User: The target is a tetratricopeptide repeat protein from Bacillus licheniformis.

Target sequence: MYHILRAFKIYNNHELYTVRKIQCLFVIAGNYDDLMRHDKALPHLENALELAIEIDNKRLISSAYFNIANCHECMGDIDAAVEYAEKAVEINLKEEYNNLPQSLYYSTQLLFKQKNYERAIEIFLIG

Starting minibinder: PFYFFVFLMALLSSDNSDDDEKEVKKLLNDEQKDEFDAAVKRFRKNPDRGRFSFFSFFHFFSD

Modelled complex:
Amino acid sequence: MYHILRAFKIYNNHELYTVRKIQCLFVIAGNYDDLMRHDKALPHLENALELAIEIDNKRLISSAYFNIANCHECMGDIDAAVEYAEKAVEINLKEEYNNLPQSLYYSTQLLFKQKNYERAIEIFLIG
Amino acid sequence: PFYFFVFLMALLSSDNSDDDEKEVKKLLNDEQKDEFDAAVKRFRKNPDRGRFSFFSFFHFFSD
């Protein structure tokens, strides 16, 4: 019993520190984005994604995908932006998160920037 | 069909909305074009109401 309680206490502290590290990485990346240094923001966002996957935190994974998509958009890589934005939509849909409409809105704007009207219509008008 | 308002908001808020609208219409059949034109006209008459309805739509239909 004592060893199980110690292991549980260590596990909870590890997950809490990992969440805080992810949040710090989002803040660091945001600062680089404000400086128009998106190329330096992206590695921090990718590290945040890796950590979010490690602890299986679906909400933080979705947030990381959204932030990576926005970073790619700012760098002019619309194809990559669409890819990551749709990954965020997939999680928000499956988990029934209430930010699904906002993630759909963003993904659709990216599809129009990509000139991929067929995909946009397929998702909303034909389905 | 539940998220048609999201599509319309994204389309009409785009930087090249007039061009994007034209390209979308090319991919629609005649019945869909009529429904699309009516929705665009309604949204442009009340753009703030459309955005307000966007939040109400998701709150009302998400449950």
């Amino acid at each position: 019993m004592y060893h199980i309680l110690r292991a549980f206490k260590i596990y909870n502290n590890h997950e809490l520190y990992t969440v805080r590290k992810i949040q710090c990485l989002f803040v660091i990346a945001g600062n680089y984005d404000d400086l128009m240094r998106h190329d330096k923001a992206l590695p921090h966002l990718e590290n945040a994604l890796e950590l979010a996957i490690e602890i299986d935190n679906k909400r933080l994974i979705s947030s990381a995908y959204f932030n990576i998509a926005n970073c790619h958009e700012c760098m002019g890589d619309i194809d990559a932006a669409v890819e990551y934005a749709e990954k965020a939509v997939e999680i928000n849909l499956k988990e029934e998160y209430n930010n699904l409409p906002q993630s759909l809105y963003y993904s659709t704007q990216l599809l129009f920037k990509q000139k991929n009207y067929e995909r946009a219509i397929e998702i909303f008008l034909i389905g | 069909p539940f998220y048609f308002f999201v599509f319309l908001m994204a389309l009409l808020s785009s930087d090249n909305s007039d061009d994007d609208e034209k390209e979308v219409k090319k991919l629609l059949n005649d019945e869909q074009k009529d429904e699309f034109d009516a929705a665009v006209k309604r949204f442009r008459k009340n753009p703030d109401r459309g955005r307000f309805s966007f939040f109400s739509f998701f709150h009302f239909f998400s449950d």

The structures and binding effects discussed here are computed, not measured.

The first round is V6I+L11F+S13R+F54Y. Binder Val6 touches target Leu104, Tyr105 and Phe124, Leu11 touches target Phe112, Ser13 grazes the target, and Phe54 meets its Pro101. True or false: predicted binding weakens.

Model: True, and the starting design stays. No reliable pose emerges. Four larger side chains may crowd the interface, but none can be singled out.

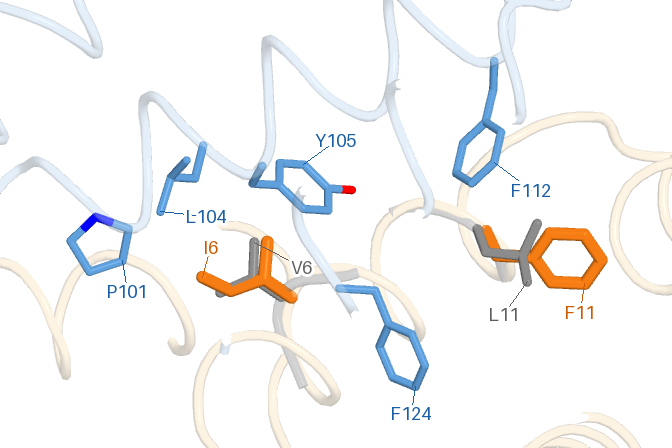
V6I and L11F near target Leu104, Tyr105 and Phe112, with old side chains gray, new ones orange and target residues blue. Only one of the repeated predictions is pictured each time, with dashes for its possible hydrogen bonds; the description keeps to bonds found in a majority of the models.

User: P1S changes a loop residue with no steady target contact. Does it retain, exceed or fall short of the start's predicted binding?

Model: It exceeds it and becomes the current lead. Ser1 makes no steady contact either, and small shifts elsewhere don't explain the gain.

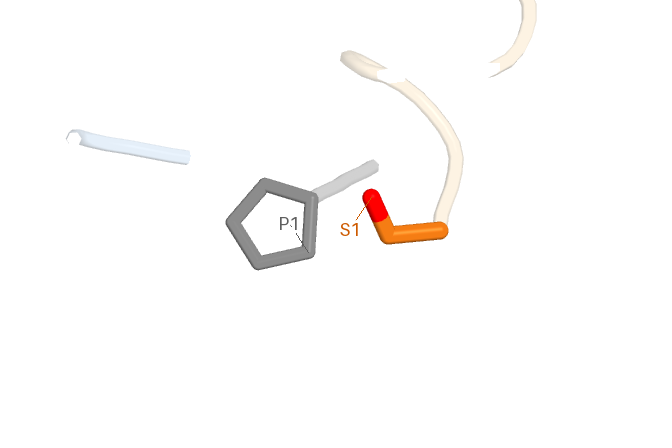
P1S, old binder overlaid on the new pose, with no target residue nearby.

User: Next is V6I+L11M+D20H+S62A. Val6 touches target Leu104 and Tyr105, and Leu11 target Phe112. Asp20 contacts target Phe112 and hydrogen-bonds to its Tyr117, while Ser62 skims its Gln102. Predicted gain, loss or wash?

Model: A gain, and all four carry forward. Ile6 adds target Pro101, Met11 and His20 preserve the old contacts, and Ala62 sits free. Binder Ala10 also reaches target Gln109 and Phe112. Fuller hydrophobic packing may help, though the credit is shared.

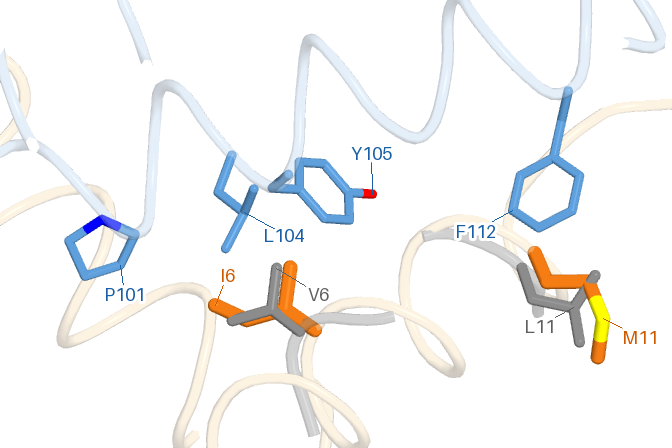
V6I and L11M beside target Pro101, Leu104, Tyr105 and Phe112.

User: Phe7 nestles among target Phe112, Ala120, Ile121 and Phe124, and His20 hydrogen-bonds to target Tyr117. Would F7A+H20F strengthen the modelled grip?

Model: No, it weakens it greatly, leaving no dependable pose. Alanine probably leaves a hydrophobic hollow empty, and phenylalanine cannot supply histidine's hydrogen bond.

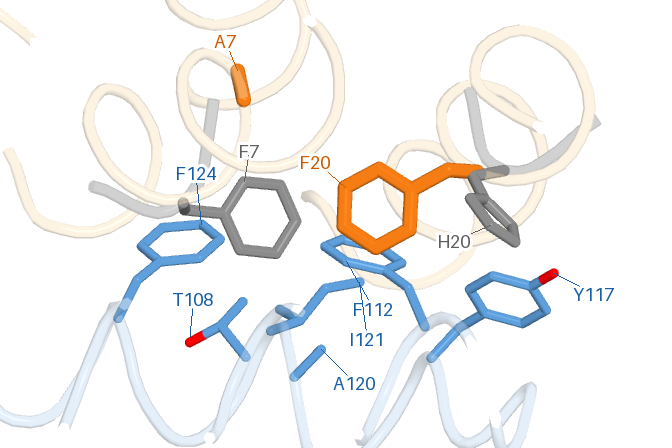
F7A and H20F overlaid on the earlier pose, near target Phe112, Tyr117 and Phe124.

User: Tyr3 lies against target Leu104, Phe124, Ile126 and Gly127, and Ala10 against target Tyr105, Thr108, Gln109 and Phe112. Where does Y3I+A10W land relative to the current lead?

Model: Far below it in predicted binding, with no convincing pose. Tryptophan likely cannot fit alanine's snug site, though losing the Tyr3 ring may also matter.

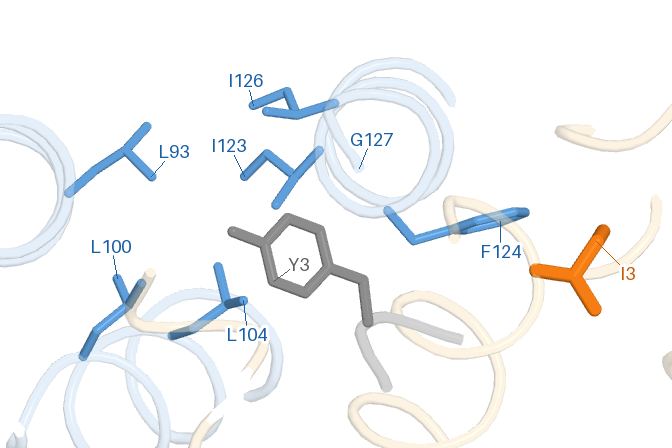
Y3I overlaid on the earlier pose, near target Leu104, Phe124 and Ile126.

User: Asp63, at the binder's tail, has no steady partner. True or false: D63Q weakens predicted binding.

Model: False; it barely shifts, and the replacement isn't kept. Gln63 finds no partner either, which likely explains the indifference.

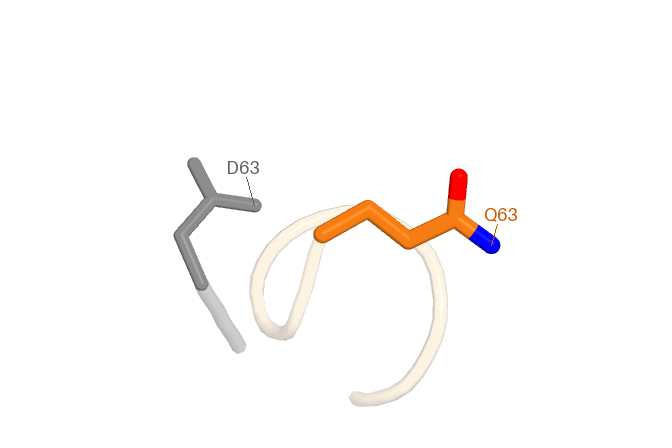
D63Q, old binder overlaid on the new pose, with no target residue nearby.

User: Y3W+A10P+L27T+F54V revisits Tyr3 and Ala10. Leu27 contacts target Tyr117, Glu118 and Ile121, and Phe54 now meets target Tyr105. Is predicted binding retained, exceeded or reduced?

Model: Sharply reduced, and the pose is uncertain. Proline may disrupt helix 1, while threonine and valine offer less surface for packing.

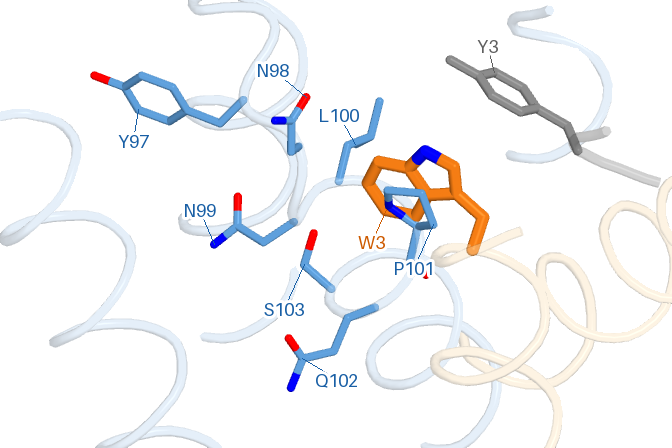
Y3W overlaid on the earlier pose, near target Leu100, Pro101 and Gln102.

User: Gln32 has no steady contact, while Phe58 in helix 4 rests on target Gln102 and Tyr105. Is Q32N+F58L a computed gain, loss or wash?

Model: A gain, so both join the current lead. Leu58 moves onto target Pro101, Asn32 stays unengaged, and binder Leu28 picks up target Ile121. The smaller leucine may let the binder settle better, but its effect isn't isolated.

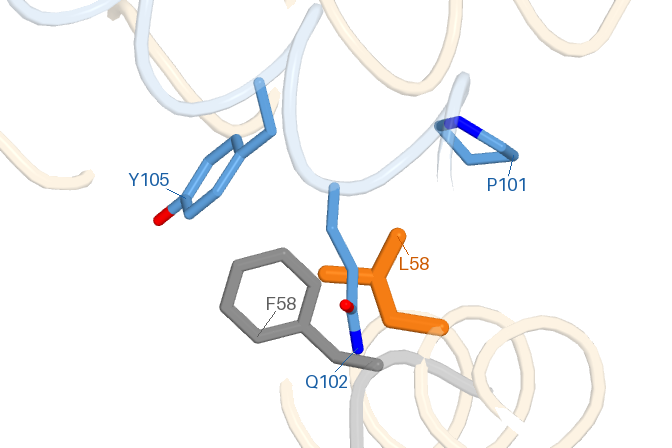
F58L beside target Pro101, Gln102 and Tyr105.

User: Phe55 touches target Tyr105, Phe57 and Leu58 touch target Pro101, and Ala62 brushes target Asn98. Would F55V+F57R+L58I+A62P tighten predicted binding?

Model: No, it loosens it, and the pose shifts. Val55 and Ile58 only graze target Gln102, while Arg57 and Pro62 lack steady contacts. Helix 4 apparently loses its hydrophobic hold on target Pro101 and Tyr105.

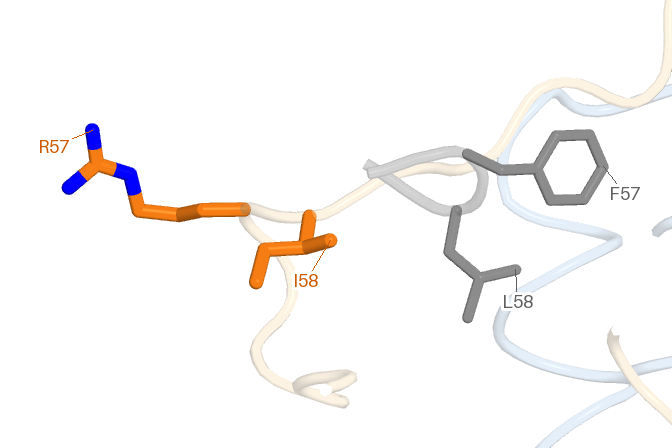
L58I and F57R, old binder overlaid on the new pose, with no target residue nearby.

User: Phe7 occupies its hydrophobic site, and Phe54 leans on target Tyr105. Where does F7Y+F54V land in the predictions?

Model: Far below the current lead. Tyr7 keeps target Phe112, Ala120 and Phe124 but trades Ile121 for Ile123, and Val54 loses contact. Burying a hydroxyl could be costly, as could removing the ring at 54.

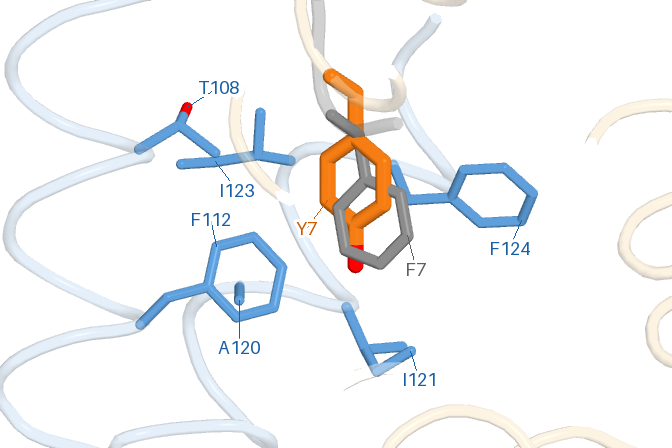
F7Y among target Phe112, Ala120, Ile121, Ile123 and Phe124.

User: Phe4 touches target Phe124, and Leu27 target Tyr117, Glu118 and Ile121. Met9 and Ala62 barely reach the target. True or false: F4N+M9Q+L27Y+A62L lowers predicted affinity.

Model: False; it hardly moves, and the current lead stands. Asn4 keeps target Phe124, Gln9 and Leu62 engage target Tyr105 and Gln102 respectively, and Tyr27 lets go of target Ile121. Gains and losses may cancel.

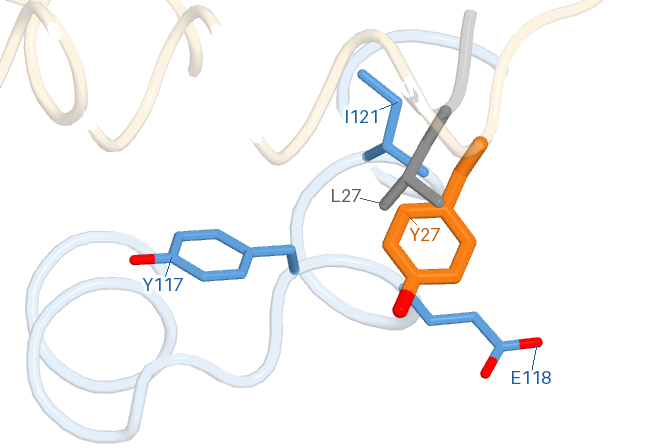
L27Y beside target Tyr117, Glu118 and Ile121.

User: Ile6 sits against target Pro101, Leu104 and Tyr105, while His59 has no steady contact. Does I6H+H59F match, exceed or fall short of the current lead's modelled binding?

Model: It falls far short, with no trustworthy pose. Polar histidine probably suits that greasy patch poorly, although H59F could contribute.

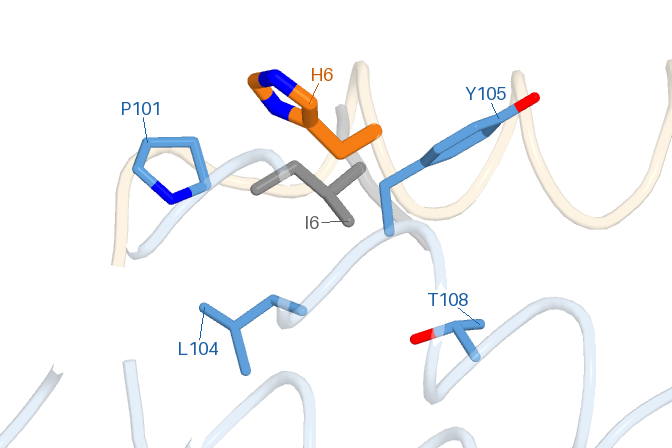
I6H near target Pro101, Leu104, Tyr105 and Thr108.

User: Glu35 in helix 3 has no steady partner, and Phe61 touches target Pro101. Is E35R+F61M a predicted gain, loss or wash?

Model: A gain, and both are kept. Met61 still touches target Pro101, and Arg35 just brushes target Phe124. Such small contact changes leave the reason unclear.

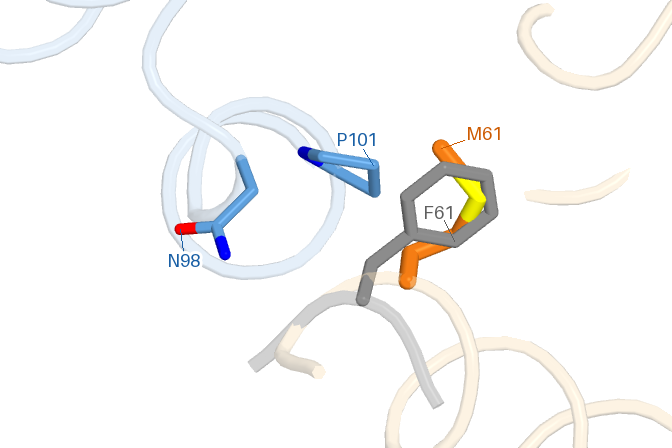
F61M beside target Asn98 and Pro101.

User: Ala10 and Met11 both meet target Phe112, Leu27 and Leu28 both meet target Ile121, and Leu28 also reaches its Phe124. Would A10S+M11L+L27R+L28V strengthen the computed grip?

Model: No, it weakens it severely, and no clear pose remains. Serine and arginine bring polarity to hydrophobic contacts, a plausible cause. Leu11 seems less suspect, since the starting design has it.

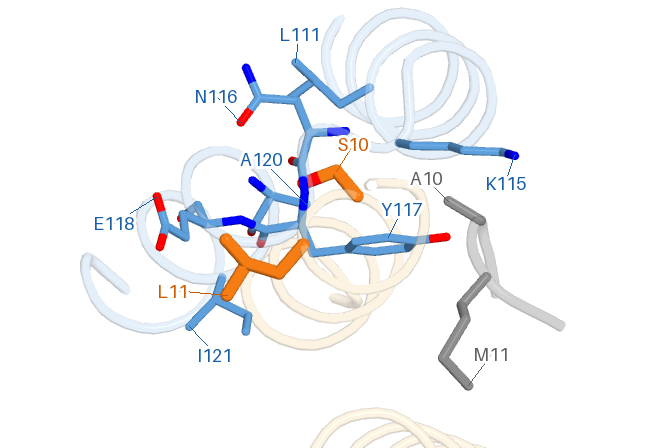
A10S and M11L overlaid on the earlier pose, near target Leu111, Tyr117 and Ile121.

User: Loop residue Asn16 has no steady contact, and Asp63 now grazes target Asn98. Where does N16D+D63Q land in predicted binding?

Model: Above the current lead, which it replaces. Gln63 forms a backbone hydrogen bond with target Asn98, while Asp16 stays free. D63Q alone was neutral earlier, so the gain may depend on Asp16 or the intervening replacements.

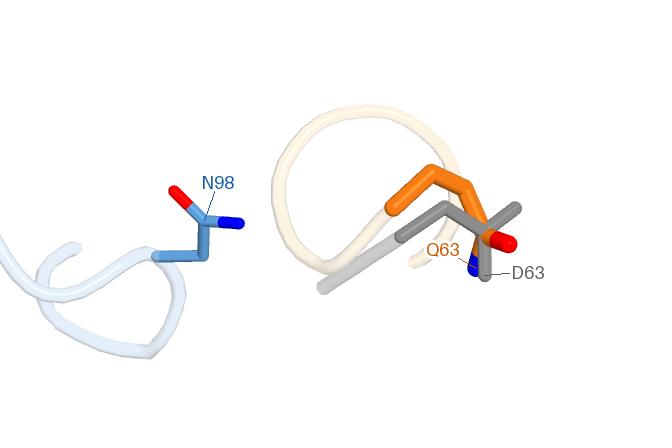
D63Q beside target Asn98.

User: Leu27 covers target Tyr117, Glu118 and Ile121, and Arg35 skims target Phe124. True or false: L27M+R35P weakens predicted binding.

Model: True, and by a lot, with no reliable pose. Methionine is a mild change, so proline distorting helix 3 is the likelier, though unproven, cause.

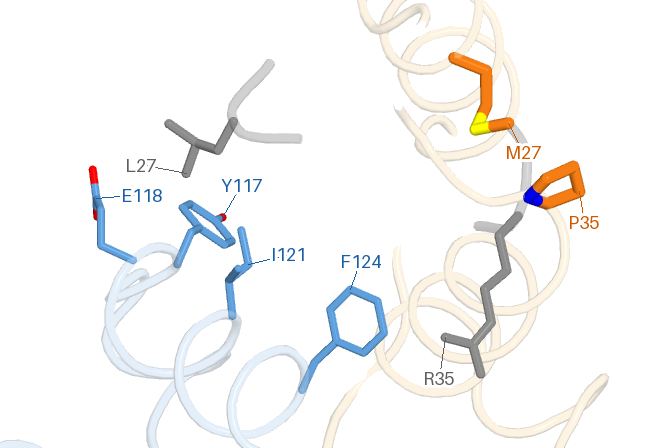
L27M and R35P overlaid on the earlier pose, near target Tyr117, Ile121 and Phe124.

User: Leu28 touches target Ile121, and Asn32 now touches target Phe124. Does L28E+N32A retain, exceed or fall short of the current lead's predicted binding?

Model: It falls far short, and the pose is unresolved. Glutamate probably puts a charge against hydrophobic surface, while alanine offers less reach.

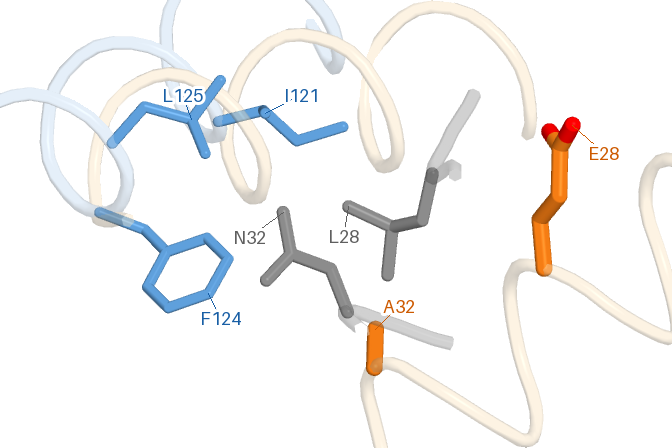
L28E and N32A overlaid on the earlier pose, near target Ile121, Phe124 and Leu125.

User: Asp19 has no steady partner, and Met61 rests on target Pro101. Is D19E+M61A a modelled gain, loss or wash?

Model: A wash, so neither is kept. Glu19 forms a salt bridge with target Lys115, and Ala61 still reaches target Pro101. The bridge may be too exposed to add much.

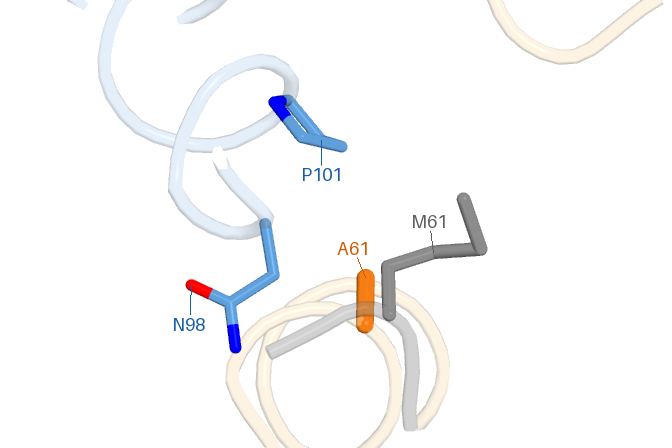
M61A near target Asn98 and Pro101.

User: D48K+M61A changes Asp48, which has no steady contact, and again Met61 at target Pro101. Would it strengthen predicted binding?

Model: No, binding stays roughly where it is, and so does the current lead. Lys48 finds no partner and Ala61 keeps its contact, again suggesting that position 61 needs little bulk.

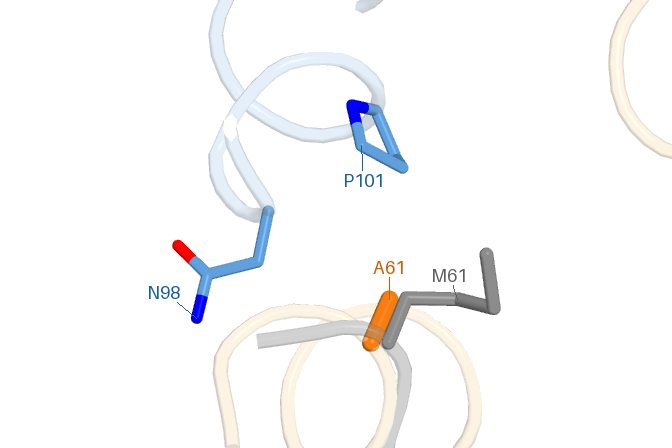
M61A beside target Asn98 and Pro101.

User: Which design comes out best, and what does this target want?

Model: The best carries P1S+V6I+L11M+N16D+D20H+Q32N+E35R+F58L+F61M+S62A+D63Q. Its modelled interface is confident, and its predicted binding is far better than the start's.

Final sequence: SFYFFIFLMAMLSSDDSDDHEKEVKKLLNDENKDRFDAAVKRFRKNPDRGRFSFFSFLHFMAQ

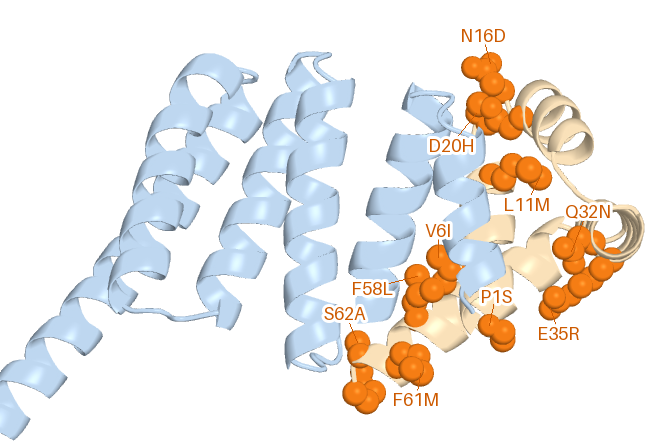
The final complex, target pale blue and binder pale orange, with side chains that differ from the start as orange spheres.

The predictions favor a largely hydrophobic face centred on binder helix 1. That means Phe7 among target Phe112, Ala120, Ile121 and Phe124, an aliphatic residue at 6 against target Pro101, Leu104 and Tyr105, and small Ala10 beside target Thr108. Binder Tyr3 and Met11 flank these, on target Leu104 and Phe112 respectively.

On one side, they favor a hydrogen-bonding residue at binder position 20 for target Tyr117, and hydrophobic side chains at 27 and 28 over target Ile121. On the other, binder Phe54 and Phe55 cover target Tyr105, and Leu58 covers its Pro101. Position 61 appears tolerant.

They disfavor prolines within helices, bulk at 10, shrinking the ring at 7 or 54, and added polarity at 6, 7, 10 or 28. Most of these replacements come in groups, so each individual preference remains an inference.